Varying a nanobody against a DUF1330 domain-containing protein

The nanobody covers a mostly helical surface of its target, a DUF1330 domain-containing protein from Bacteroidota. One stretch of this surface is rich in glutamates, while another presents aromatic and aliphatic side chains next to a lysine. Every structure described here is computed, and every gain, loss or tie is likewise an estimate rather than a measurement.

Target sequence: MQLIQILLPLYNNQKEPFAQTVFNEIQQELTEKFGGITSFSRAPATGLWKENEEKTVKDEIIIYEVMAETLDRNWWQHYKAILEKTFRQEEILIRAWEIQVL

Starting nanobody: DVQLVESGGGLVQPGGSLRLSCAASGFTSSLIDMGWFRQAPGKEREFIGAIYLGLGVDYYAISERGRFTISRDNSKNTLYLQMNSLRPEDTAVYYCAASRRSFTDGDPRSSDVYWGQGTLVTVSS

Predicted starting complex, target first:
């Protein structure tokens, strides 16, 4: 059994939020293909830099997890490329490791 | 029932451009990909590229070198193939396809794929 984890940005490089419809479509596609999805947001690590009154918002991501009996590397490489184009990112991180489900 | 009708094929000079159209009717929400294939004489049908319908993202065969662009007009249910810098090797019958599976997921000849009749593109001086 493989656990696959997908890390997606919530904001673009101009700090504008991506449309919720994008995340809804991804959730639906993963649910249909894998039978279920776990989603959770990471709290942003906030580094505040004071010059006068400056605040920096950093690295807000959402994590999607799916389980599969096997890792279909061709499908995941294709899906990774679609996500990179969707989010206009050079790289979207997708991680996978073997698990046992009790 | 999904029906696909290609148009825009014809004779074009080397270095020329051509835009193919595929009018789709009978669209269902179960479709995942819509794309273009071609078949040169004596060769097997070859994937060019597609649009992933859910996210509206175009993607291309690894061998594609950026001369072809796929786009879609959602209001008209029409898929386009813009072909630039055409060469004699691009001579083929070009097919529009729609699929209930990603073209990267399985056999393109499966029962999940709907095909148009094809449009002939001839590139010669």
């Amino acid at each position: 059994m493989q656990l696959i984890q997908i890390l997606l940005p919530l904001y673009n490089n101009q700090k504008e939020p991506f449309a919720q419809t994008v995340f809804n479509e991804i959730q639906q596609e993963l649910t249909e293909k894998f039978g279920g999805i776990t989603s959770f947001s990471r709290a942003p690590a906030t580094g505040l830099w004071k010059e006068n009154e400056e605040k920096t918002v950093k690295d807000e991501i959402i994590i999607y997890e799916v389980m599969a009996e096997t890792l279909d590397r061709n499908w995941w490489q294709h899906y990774k490329a679609i996500l990179e184009k969707t989010f206009r990112q050079e790289e979207i991180l997708i991680r996978a490791w073997e698990i046992q489900v009790l | 029932d999904v029906q696909l009708v290609e148009s825009g094929g014809g004779l074009v000079q080397p270095g020329g451009s051509l835009r193919l159209s595929c009018a789709a009717s009978g669209f269902t929400s179960s479709l995942i990909d819509m794309g273009w294939f071609r078949q040169a004489p004596g060769k097997e049908r070859e994937f060019i590229g597609a649009i992933y319908l859910g996210l509206g993202v175009d993607y291309y065969a690894i061998s594609e070198r950026g001369r072809f662009t796929i786009s879609r007009d959602n209001s008209k249910n029409t898929l386009y193939l813009q072909m630039n810098s055409l060469r004699p090797e691009d001579t083929a019958v070009y097919y529009c396809a729609a699929s209930r599976r990603s073209f990267t997921d399985g056999d393109p000849r499966s029962s999940d794929v709907y095909w148009g009749q094809g449009t002939l593109v001839t590139v010669s001086s």

Numbering runs sequentially along each chain, with no antibody scheme. At the start, the binder's CDR2 loop lies across target Glu25, Glu29, Ile82 and Lys85, while CDR3 reaches target Lys33, Trp75 and His78.

The first step makes the mutation T104F in CDR3, where the threonine rests against target His78. The result is a far better predicted binder and becomes the running best. Phe104 also lies against His78, and the backbone of binder Gly106 gains a hydrogen bond to target Asp72. The benefit may come from the ring, or from the loop settling differently without a beta-branched threonine.

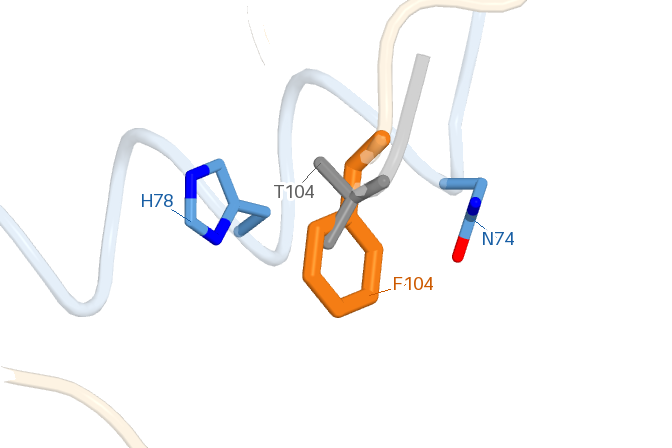
T104F beside target Asn74 and His78, with the old side chain in gray, the new one in orange and target residues in blue. The close-ups each come from a single predicted structure, whose polar contacts are dashed; the description keeps to bonds found in a majority of the models.

Next, S102I replaces a CDR3 serine that only grazes target Trp75 and His78. This gives a poorer predicted binder and is set aside. Ile102 reaches target Glu29, Trp75 and Tyr79, but the bond from binder Gly106 to Asp72 disappears. In this setting, fitting the larger side chain may cost the loop more than the packing returns.

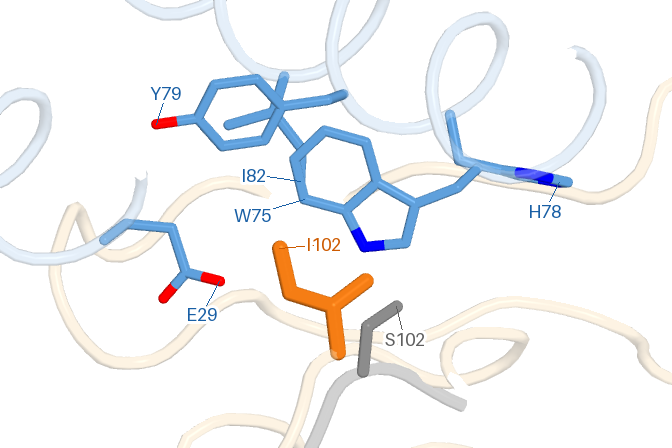
S102I among target Glu29, Trp75, His78, Tyr79 and Ile82.

The third step pairs S102I with I32K, at a CDR1 isoleucine that hardly reaches target Glu29. Together they make a better predicted binder, and both are carried forward. Lys32 forms salt bridges with target Glu29 and Glu32, while Ile102 settles against target Trp75, Tyr79 and Ile82. Only the lysine separates this variant from the previous one, so it accounts for the turnaround, probably by complementing the acidic patch.

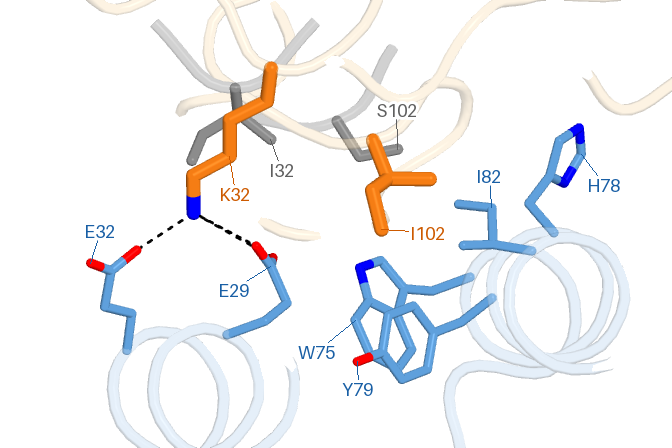
S102I and I32K with target Glu29, Glu32, Trp75, Tyr79 and Ile82.

Y59D and F103N follow together. Binder Tyr59 in CDR2 lies on target His78, Ala81 and Ile82, and binder Phe103 in CDR3 brushes His78. The variant is a far poorer predicted binder, and neither mutation stays. It cannot be placed reliably on the target, so its contacts are unknown. Trading aromatic rings for small polar groups plausibly removes support, but the blame cannot be divided.

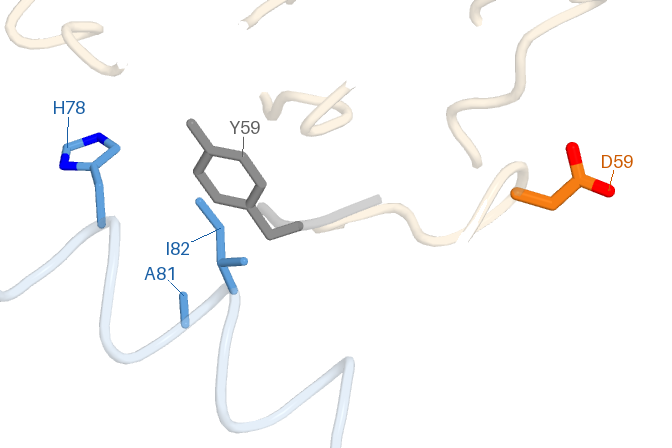
Y59D, laid onto the earlier design's pose, near target His78, Ala81 and Ile82.

The fifth step, F104G, removes the binder ring that leans on target His78. A better predicted binder results, and the running best now carries I32K, S102I and glycine at 104. Gly104 makes a backbone-to-backbone hydrogen bond with target Trp75, and binder Ile102 extends its contacts to target Glu29 and His78. Glycine probably lets the main chain approach more closely, which suggests that the first step owed much to losing threonine.

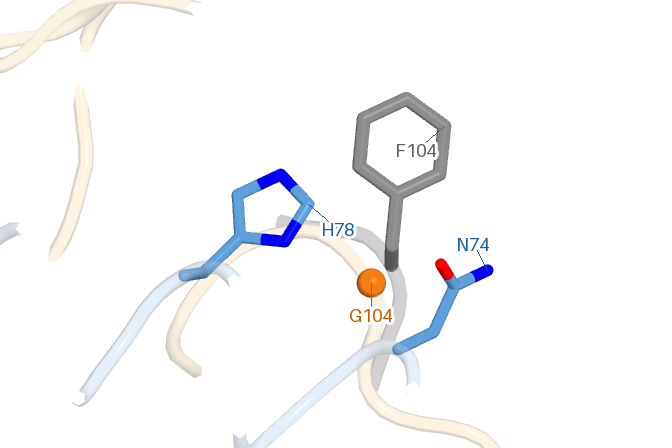
F104G beside target Asn74 and His78.

In CDR2, L55R and V57Q replace a leucine that touches target Val22, Glu25 and Thr86 and a valine that touches target Lys85. This pair yields a far poorer predicted binder and is dropped. Both new side chains only skim the surface, and binder Tyr52 loses its hydrogen bonds to target Glu25 and Glu29. Long polar side chains seem to seat this loop less well, though either mutation could be responsible.

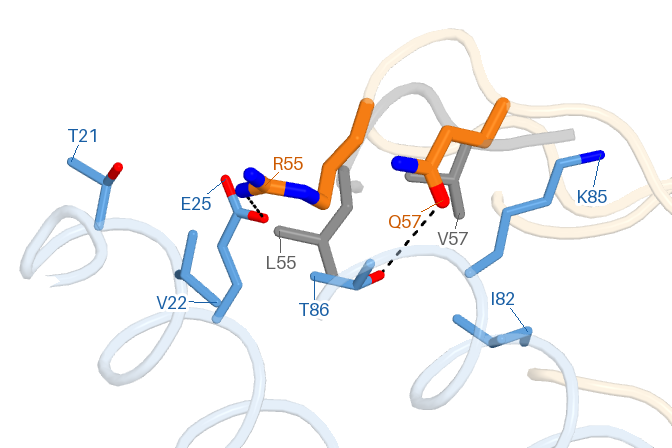
L55R and V57Q with target Val22, Glu25, Ile82, Lys85 and Thr86.

L55D changes that leucine alone, at its spot against target Val22, Glu25 and Thr86. Compared with the running best, it is a far poorer predicted binder. The nanobody shifts, with Asp55 meeting target Lys85 and binder Tyr52 losing its bond to Glu25. A likely cause is that a carboxylate offers little hydrophobic contact and is repelled by Glu25.

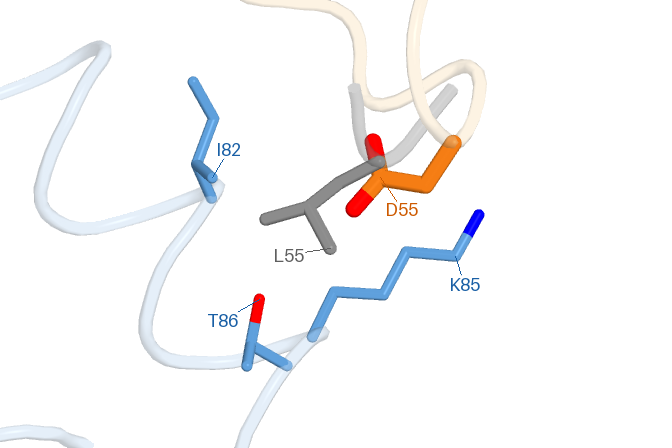
L55D near target Ile82, Lys85 and Thr86, with the old binder laid onto the new pose.

The eighth step is D58W, at a CDR2 aspartate that holds target Lys85 through a salt bridge and a backbone hydrogen bond. The variant is a comparable predicted binder, so the running best keeps its aspartate. Trp58 scarcely meets Lys85, while binder Val57 gains contact with target Thr86 and binder Phe103 with target His78. Either the salt bridge is worth little, as is common near solvent, or the new packing offsets its loss.

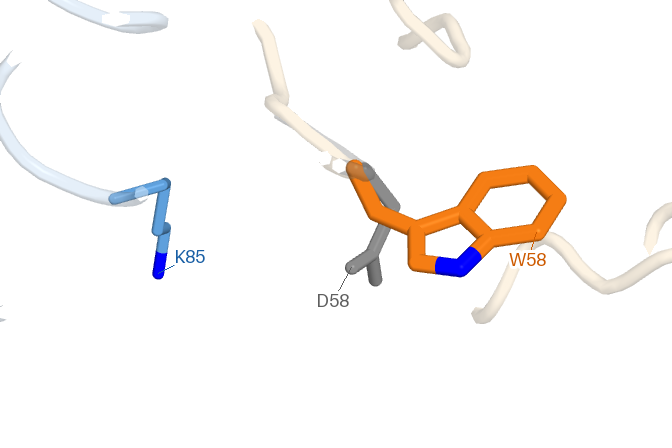
D58W beside target Lys85.

F103T alters a CDR3 residue whose backbone now hydrogen-bonds to target His78. It produces a far poorer predicted binder. Thr103 keeps only a faint contact with His78, binder Ile102 lets go of that histidine, and binder Gly106 loses its bond to target Asp72. The phenylalanine may therefore help to shape the surrounding loop.

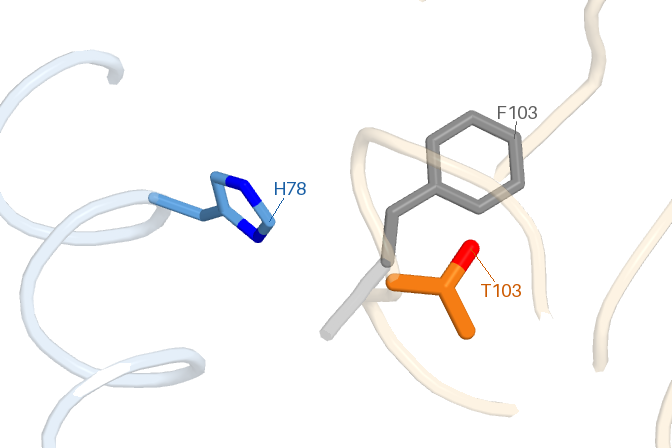
F103T beside target His78.

With L55Y, an aromatic ring takes the place of the binder leucine against target Val22, Glu25 and Thr86. The outcome is a far poorer predicted binder. Tyr55 touches target Glu25, Ile82 and Thr86 but not Val22, and binder Tyr52, Tyr59 and Gly104 all give up contacts. The ring may be too bulky to sit here without disturbing the rest of the interface.

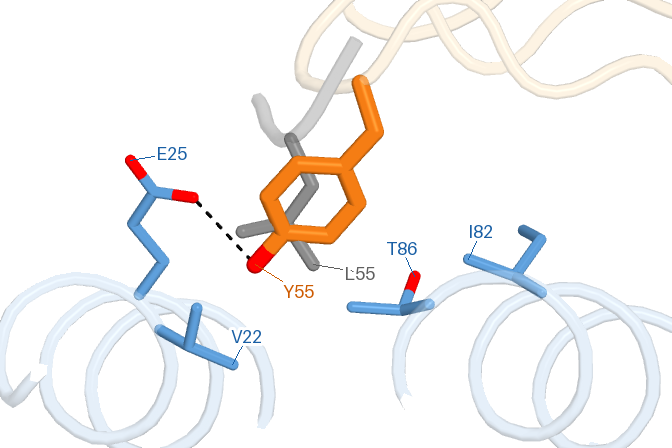
L55Y among target Val22, Glu25, Ile82 and Thr86.

The next mutation, F103L, puts an aliphatic side chain on the binder residue whose backbone bonds to target His78. This too is a far poorer predicted binder. Leu103 retains that bond, but the one between binder Gly104 and target Trp75 is lost, along with some CDR2 contacts. The residue's own contacts do not explain the drop, so an indirect, structural role for the phenyl ring remains plausible.

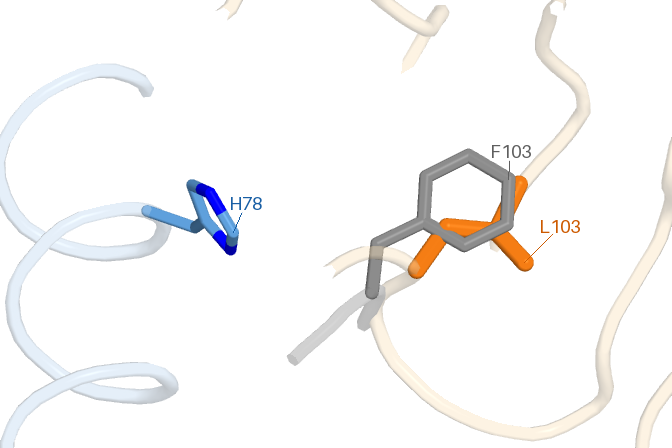
F103L beside target His78.

I102Y enlarges the CDR3 residue nestled among target Glu29, Trp75, His78, Tyr79 and Ile82. The tyrosine version is a far poorer predicted binder. It keeps these neighbours except His78, while binder Leu55 parts from target Thr86 and binder Tyr59 from target Ala81. The site probably accepts a large ring only at the expense of the fit elsewhere.

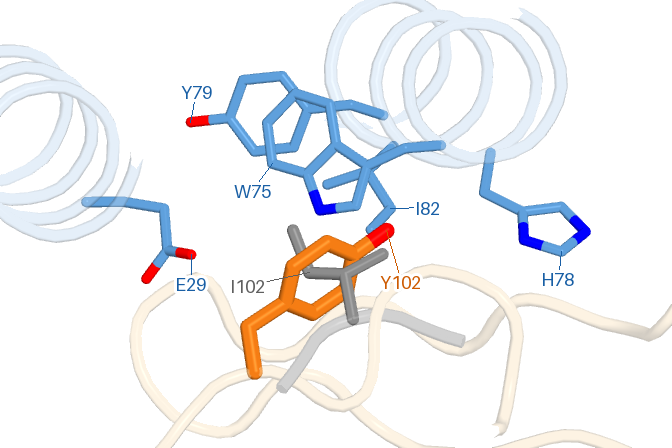
I102Y among target Glu29, Trp75, His78, Tyr79 and Ile82.

The thirteenth step combines K32Y and Y52F. Binder Lys32 pairs with target Glu29 and Glu32, and binder Tyr52 hydrogen-bonds to target Glu25 and Glu29 while touching Ile82. What emerges is a far poorer predicted binder, with no dependable model of how it docks. Removing both a positive charge and a hydroxyl donor likely leaves the glutamates without suitable partners.

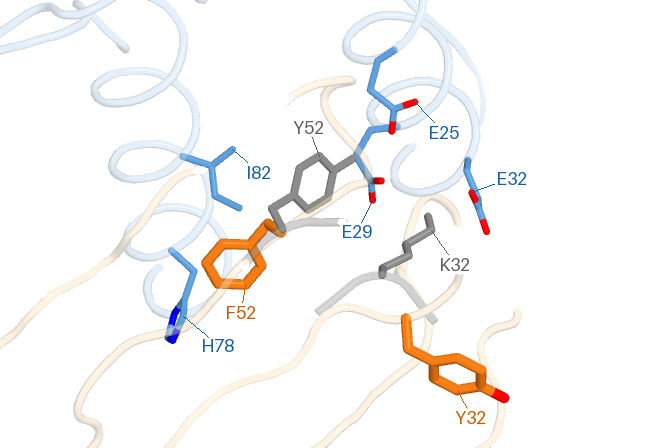
Y52F and K32Y, laid onto the earlier design's pose, with target Glu25, Glu29, Glu32 and Ile82.

I102G strips away the binder side chain lying among target Glu29, Trp75, His78, Tyr79 and Ile82. That leaves a poorer predicted binder. Gly102 makes no lasting contact, and binder Phe47, Tyr52 and Tyr59 lose some packing. Isoleucine thus appears useful in the running best, even though it did not help when first introduced alone.

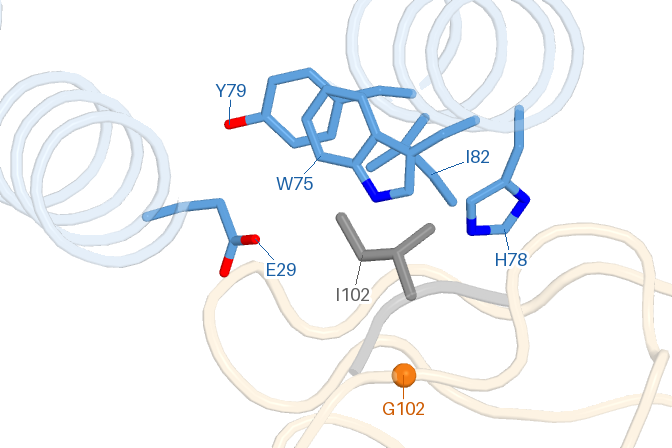
I102G among target Glu29, Trp75, His78, Tyr79 and Ile82.

K32Y is then made by itself, replacing the binder lysine that bridges to target Glu29 and Glu32. Even with Tyr52 intact, the variant is a far poorer predicted binder, and its placement is uncertain. This supports a need for positive charge here and leaves the separate effect of Y52F unknown.

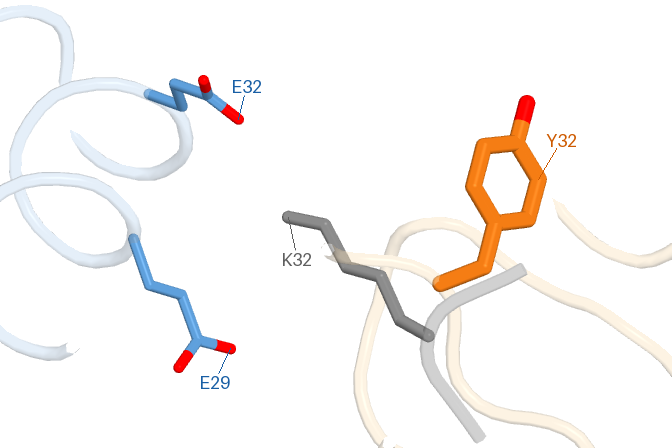
K32Y beside target Glu29 and Glu32.

G54K and L55N change neighbours in CDR2, a glycine just within reach of target Glu25 and the leucine on target Val22, Glu25 and Thr86. The combination is a poorer predicted binder and is not kept. Lys54 forms a salt bridge with Glu25, but the nanobody shifts, Asn55 moves to target Lys85, and binder Tyr52 loses its bonds to Glu25 and Glu29. The resemblance to L55D suggests that losing leucine drives the shift, although this step does not isolate it.

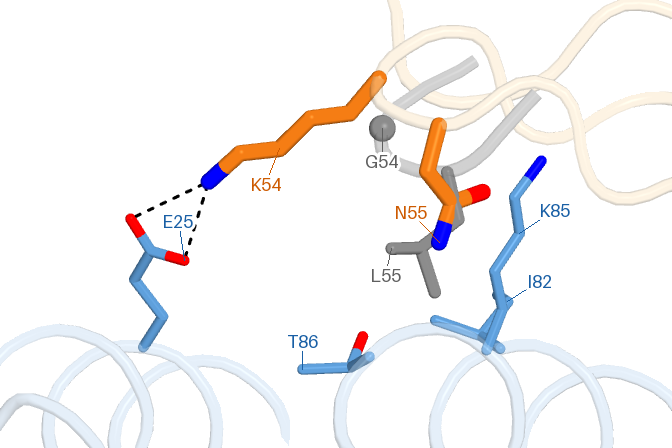
L55N and G54K near target Glu25, Ile82, Lys85 and Thr86, with the old binder laid onto the new pose.

D58P substitutes proline for the binder aspartate that is salt-bridged and hydrogen-bonded to target Lys85. It is about as good a predicted binder as the running best, which stays unchanged. Pro58 simply rests against Lys85. As with tryptophan, the charge pair appears dispensable.

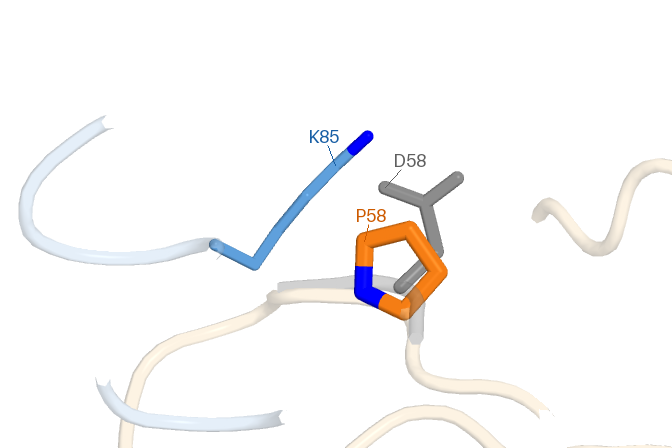
D58P beside target Lys85.

The best design overall comes from the fifth step. It differs from the start by I32K, S102I and T104G and is a far better predicted binder.

Final nanobody: DVQLVESGGGLVQPGGSLRLSCAASGFTSSLKDMGWFRQAPGKEREFIGAIYLGLGVDYYAISERGRFTISRDNSKNTLYLQMNSLRPEDTAVYYCAASRRIFGDGDPRSSDVYWGQGTLVTVSS

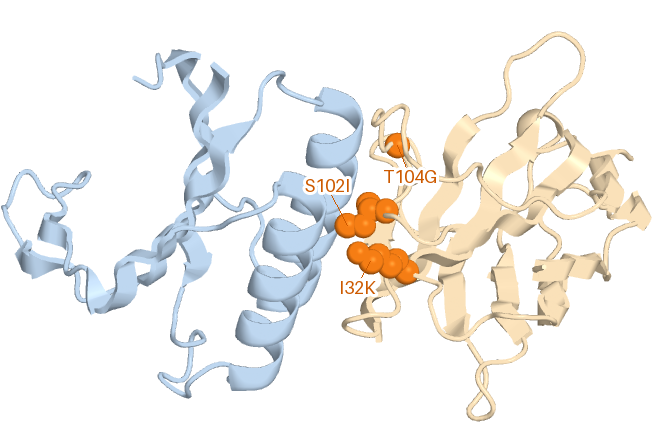
The whole final complex, with the target in pale blue, the binder in pale orange and the side chains that differ from the start as orange spheres.

Against the target's acidic stretch, the predictions favor a lysine at binder position 32, facing Glu29 and Glu32. Binder Tyr52 supplies hydrogen bonds nearby and Tyr59 covers target His78, Ala81 and Ile82, though neither is varied alone. At binder position 55 they favor leucine against target Val22 and Thr86, and every variant with a charged, polar or aromatic replacement fares worse. Position 58 tolerates very different side chains.

In CDR3, the predictions favor a medium-sized hydrophobic residue, isoleucine, at 102 when Lys32 is present, along with phenylalanine at 103 and a glycine at 104 whose backbone can meet target Trp75. They argue against tyrosine at 32, against tyrosine or glycine at 102, and against smaller side chains at 103. A new contact, even a salt bridge, is not expected to help if the surrounding loops lose their fit.